Client: Which surface does my minibinder cover? The target is a CooT family nickel-binding protein from Thermoprotei.

Target: MCELTVKLSNGKEVLVTEDVLGTVYKYMRFSLTLEELTRELGLESWEEAYDFVKRFPAWIAWTPPSFFKYIKEKLCVEKKSTK

Starting binder: SNNSVKLNELSLEEPVELFLEHPEFMEDFANKYLGGKPSKETKKRIIKAFIEISDKIGENGGEKISFKEVRKIAKKYGLSDEAAKALYKFFESQ

A model of the two together, with the target as the first chain:
Amino acid sequence: MCELTVKLSNGKEVLVTEDVLGTVYKYMRFSLTLEELTRELGLESWEEAYDFVKRFPAWIAWTPPSFFKYIKEKLCVEKKSTK
Amino acid sequence: SNNSVKLNELSLEEPVELFLEHPEFMEDFANKYLGGKPSKETKKRIIKAFIEISDKIGENGGEKISFKEVRKIAKKYGLSDEAAKALYKFFESQ
Repeated sequence: MCELTVKLSNGKEVLVTEDVLGTVYKYMRFSLTLEELTRELGLESWEEAYDFVKRFPAWIAWTPPSFFKYIKEKLCVEKKSTK
Repeated sequence: SNNSVKLNELSLEEPVELFLEHPEFMEDFANKYLGGKPSKETKKRIIKAFIEISDKIGENGGEKISFKEVRKIAKKYGLSDEAAKALYKFFESQ
């Protein structure tokens, strides 16, 4: 229902799923190259993947999956609050 | 009715509050790396340092961060060398 995204400099929005978080987790721990990250995220170029990781709030990738589910629920409630 | 939240548009205050409201992560961190419960104010400073260290690692393409750099960031937020060592050990152990 509520989705988390990262907006790239070229305007593309990349959906942040639990699978994407796991891929970023591996990248931050040196288990993936930038080229491998590009392929796993389904991006068109290493430049897009680099833009993504520069914009991604890396602190999320260092927390456990249960915290990510909490973050998603909390942000979706807070951002839905409109006047 | 489409709902999306752009993660790269969050303020620093938003993630600090998230960590405080869902304390499981900080409790695990304190148990494993600090040897005690920090005050709420110290906890906020640790969270801010954690966020900045995480983002610096991410900006450098996953390049390992040195203890010197971790200590520099910890000092920026008024943290002790003990807290800096705890933060360093956390990232080193991942």

Consultant: It pairs a strand with the target's first strand and lays helices across a largely hydrophobic patch that includes target W59, W62, F67 and Y70. The structures and all effects on binding are computed rather than measured.

Client: Is predicted binding enhanced by changing the binder's F to Y at position 90?

Consultant: Yes, it is predicted to be enhanced. In helix 5, binder F90 rests against target W62, whereas tyrosine hydrogen-bonds to that residue's backbone. The added hydroxyl plausibly explains the gain, though hydrogen bonds also shift elsewhere. This mutant becomes the parent, the design that further substitutions build on.

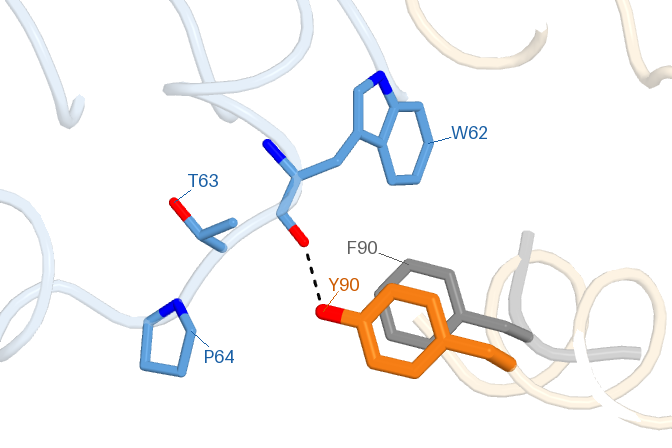
F to Y at position 90 beside target W62, T63 and P64, with the old side chain gray, the new one orange and target residues blue. Only one of the repeated predictions is pictured each time, with dashes for its possible hydrogen bonds; a bond that most other predictions lack is treated as absent in the text.

Client: Does V to N at position 5, with G to Y at position 62, bring a predicted gain in affinity?

Consultant: No, predicted affinity falls, so the parent stays. In the binder's strand, N5 loses valine's contacts with target L75 and K79, and backbone pairing with target E3 disappears. Binder Y62, in a loop, settles against target M28. A polar side chain may unsettle the strand, but neither substitution is isolated.

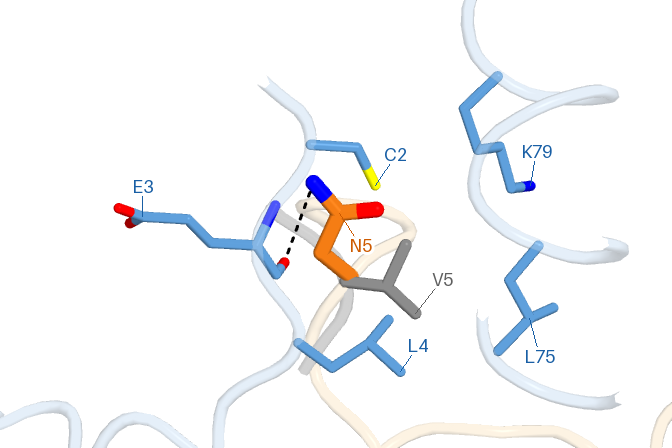
V to N at position 5, with target E3, L4, L75 and K79.

Client: Should I expect Q to N at position 94 to leave binding intact, or change it?

Consultant: Expect it to stay intact. The binder's shortened last residue keeps a backbone hydrogen bond to target R29 but leaves target W62, a contact that seems dispensable. The parent is retained.

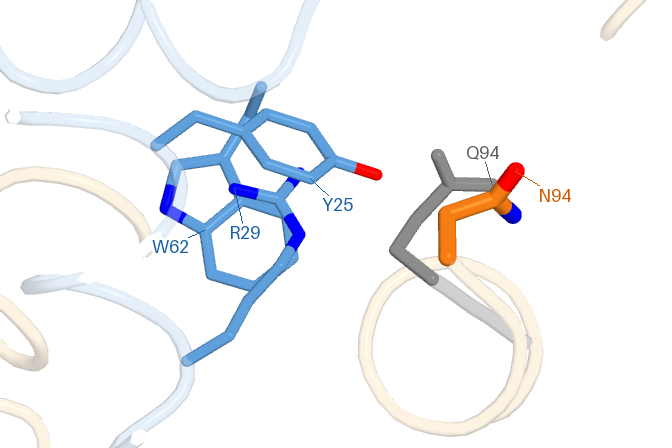
Q to N at position 94, with target Y25, R29 and W62.

Client: In what direction, if any, would G to L at position 62 move modelled binding?

Consultant: Modelled binding stays put, and so does the parent. The loop glycine only grazes target M28 and F30, while leucine lies against target Y27 and F30. Losing binder Q94's hydrogen bond to target R29 may offset that.

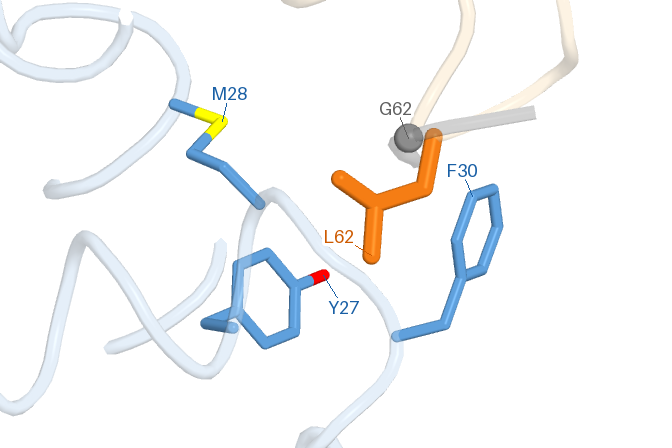
G to L at position 62, with target Y27, M28 and F30.

Client: True or false: compared with the parent, E to D at position 63 changes predicted binding very little.

Consultant: True. Both acids merely brush target F30 from this loop, so shortening the side chain probably costs little. It is not carried forward.

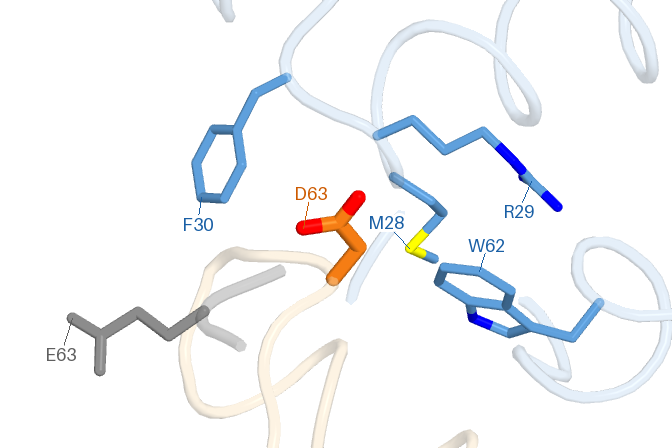
E to D at position 63 near target R29 and F30, with the old binder laid onto the new pose.

Client: Is computed binding enhanced by E to G at position 14?

Consultant: No, it is computed to be essentially unaltered, and the parent stands. Binder E14, in helix 1, sits near the like-charged target E78, while glycine makes no lasting contact. Relief from repulsion may balance glycine's poor fit in helices.

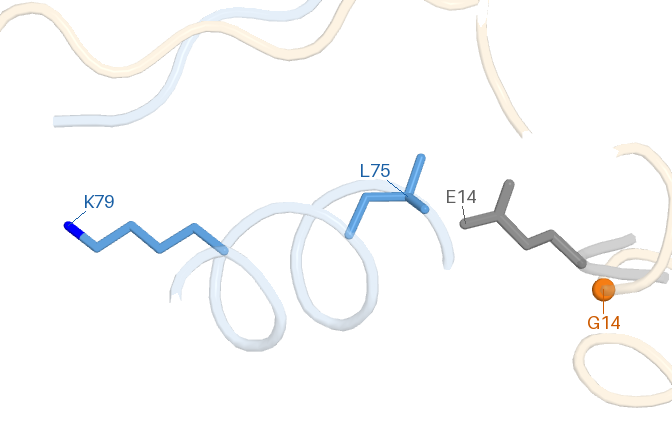
E to G at position 14, with target L75 and K79.

Client: Is F to Y at position 50, with E to D at position 63, a predicted gain-of-affinity mutant?

Consultant: No, it reduces predicted affinity and is dropped. Binder F50, in helix 3, nestles among target W59, W62 and T63. Tyrosine keeps only W59, hydrogen-bonding to its backbone, and binder F19 and F25 also lose target T63. Binder D63 still just skims target F30 and is neutral alone, so the likely trouble is a hydroxyl in this hydrophobic cluster.

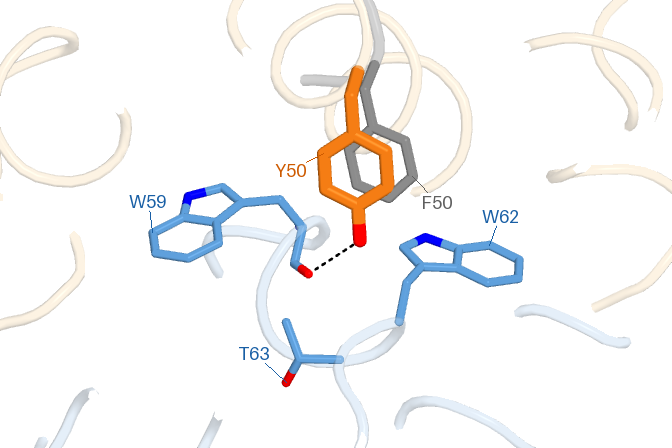
F to Y at position 50, with target W59, W62 and T63.

Client: Should I expect N to H at position 3 to preserve binding, or change it?

Consultant: Expect a change for the better. Histidine retains this strand position's backbone pairing with target E3 and contact with target C2, and also reaches target K80. Its ring probably offers more surface, and binder E14 gains a salt bridge to target K79. This is the new parent.

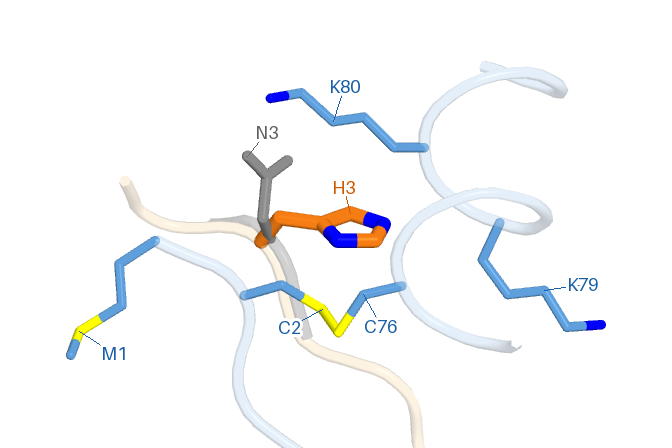
N to H at position 3, with target C2, K79 and K80.

Client: Which way, if any, would K to V at position 6, with Q to N at position 94, move predicted binding?

Consultant: The prediction moves upward, and both substitutions join the parent. Binder V6 still touches target K7 but gives up lysine's salt bridge to target E13, while binder E9 gains one to K7. Binder N94 leaves target W62 and makes backbone hydrogen bonds to target Y25 as well as R29. Valine suits strands and removes a positive charge beside target K7. Since N94 is neutral on an earlier parent, valine may matter more, though no mutant isolates it.

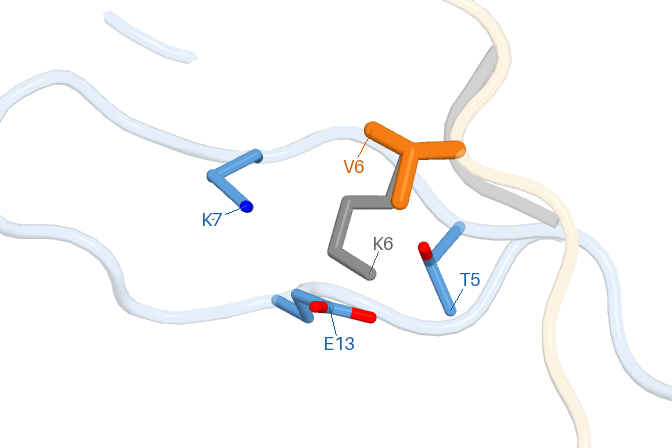
K to V at position 6, with target T5, K7 and E13.

Client: True or false: S to A at position 54, with D to N at position 55, hardly changes modelled binding.

Consultant: False; modelled binding deteriorates, so the parent stays. In helix 3, alanine keeps serine's contacts with target W59 and W62 but loses A58. Asparagine hydrogen-bonds to the target backbone at W59 as well as A58. Binder F50 loses target W59, which may outweigh that added bond, but this pair alone cannot assign blame.

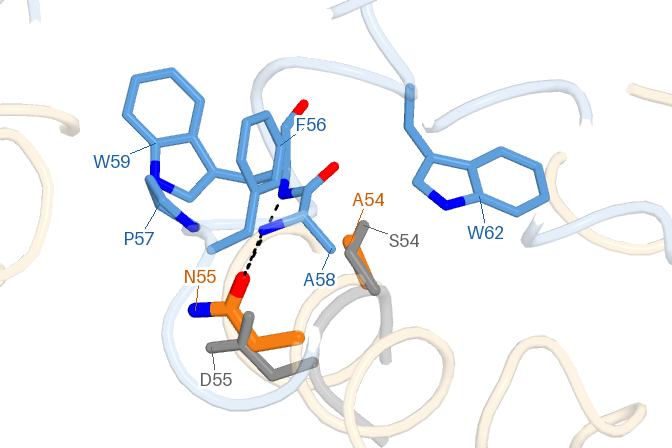
S to A at position 54 and D to N at position 55, with target A58, W59 and W62.

Client: Is predicted binding enhanced by P to T at position 15 with S to A at position 54?

Consultant: No, the prediction is essentially unaltered, and neither is kept. Threonine in helix 1 meets target W59 as proline does, and alanine here retains target A58, W59 and W62. That suggests the previous loss comes from binder N55 or its combination with alanine.

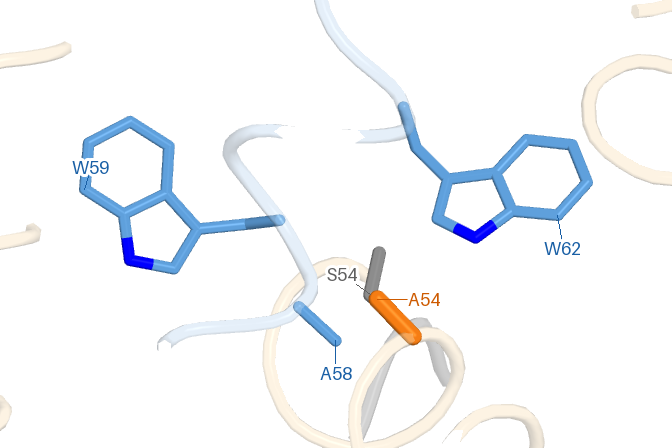
S to A at position 54, with target A58, W59 and W62.

Client: Is K to R at position 64 predicted to be a gain-of-affinity substitution?

Consultant: No, it lowers predicted affinity and is set aside. The loop lysine leans on target F30, whereas arginine only brushes target R29 and W62. Binder N94 also loses its bond to target Y25. With charge conserved, side-chain shape probably matters.

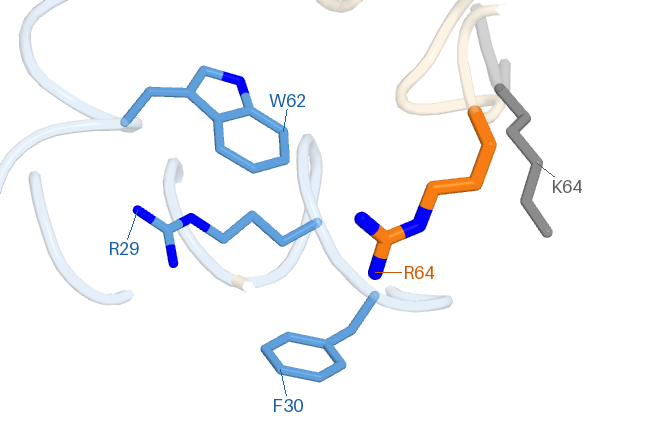
K to R at position 64, with target R29, F30 and W62.

Client: Should I expect L to I at position 18 to leave binding intact, or change it?

Consultant: Expect a change for the worse, so leucine stays. From helix 1, both residues touch target Y70, I71, K74 and L75, and isoleucine adds F67, so local contacts do not explain the drop. Its different branching may shift the helix, since binder E14 loses its salt bridge to target K79.

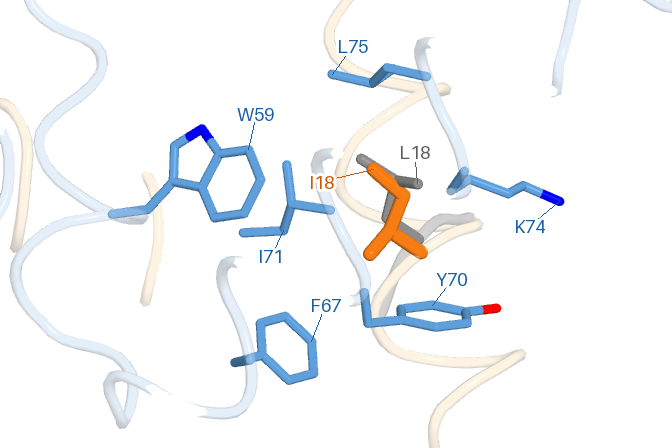
L to I at position 18, with target F67, Y70, I71, K74 and L75.

Client: In what direction, if any, would P to T at position 15 alone move computed binding?

Consultant: No direction; computed binding holds steady. Threonine seems to cover target W59 about as well as proline, although binder N94 loses its bond to target Y25. The parent is unchanged.

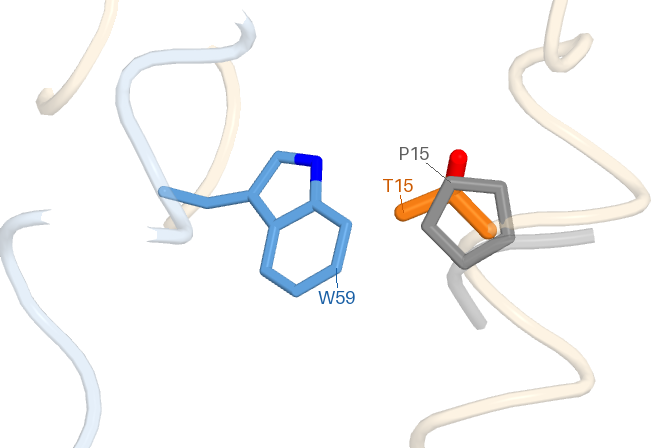
P to T at position 15, with target W59.

Client: True or false: V to Q at position 5, with L to S at position 18, changes predicted binding very little.

Consultant: False; predicted binding deteriorates sharply, and the mutant is dropped. Binder Q5 keeps the strand pairing and target L4 and L75, but loses K79. Binder S18 abandons target Y70, I71, K74 and L75, scarcely reaching W59. Emptying that hydrophobic site looks costly, though both substitutions may contribute.

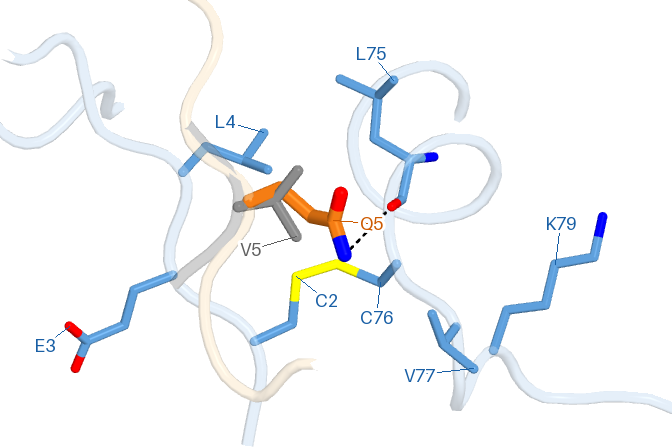
V to Q at position 5, with target E3, L4, L75 and K79.

Client: Is modelled binding enhanced by S to K at position 4?

Consultant: No, modelled binding is diminished, so serine stays. Lysine on the strand replaces a hydrogen bond to target E13 with a salt bridge and touches target T5. However, binder V6 and E9 both lose target K7, and binder L18 loses target L75. The longer side chain may disturb more than it adds.

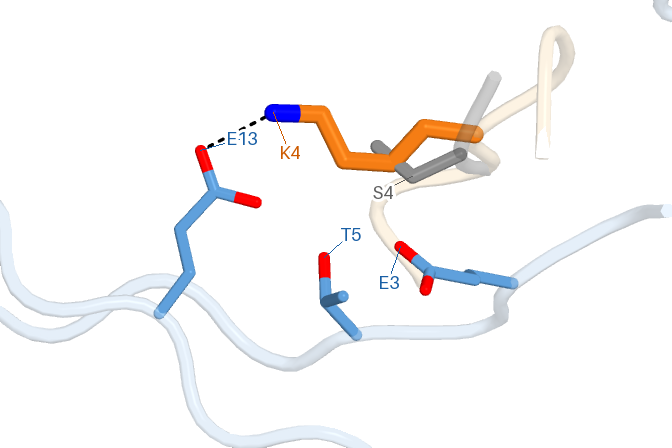
S to K at position 4, with target E3, T5 and E13.

Client: Which design comes out best overall?

Consultant: The one combining N to H at position 3, K to V at position 6, F to Y at position 90 and Q to N at position 94. It is predicted to bind far better than the start, with a confidently modelled interface.

Final binder: SNHSVVLNELSLEEPVELFLEHPEFMEDFANKYLGGKPSKETKKRIIKAFIEISDKIGENGGEKISFKEVRKIAKKYGLSDEAAKALYKYFESN

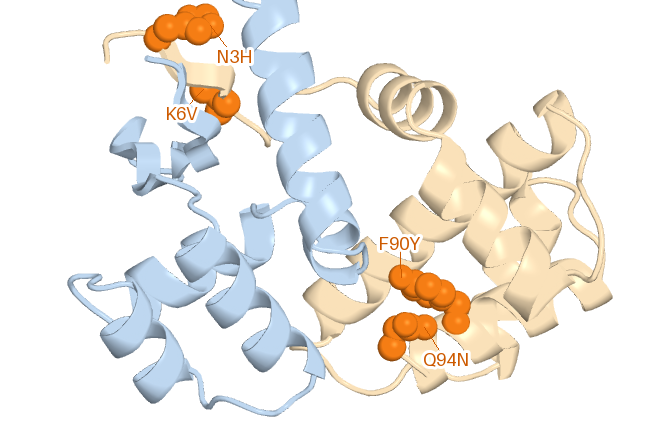
The final complex, with the target pale blue, the binder pale orange and side chains that differ from the start as orange spheres.

Client: What does this target want from a binder?

Consultant: The predictions favor a paired strand with histidine at position 3, a small serine at 4, and valines at 5 and 6. Against the target's helices, they favor hydrophobic binder residues: L18 by target Y70 and I71, and F50 by target W59 and W62. A hydroxyl suits binder position 90, where it reaches the target backbone, and lysine suits 64, beside target F30. Binder positions 14, 15, 54, 62, 63 and 94 tolerate at least some change.

They disfavor the mutants with polar residues at binder positions 5 or 18, tyrosine at 50 or asparagine at 55, though these all come from paired substitutions. They also disfavor lysine at 4, despite its salt bridge, and even the conservative isoleucine at 18 and arginine at 64.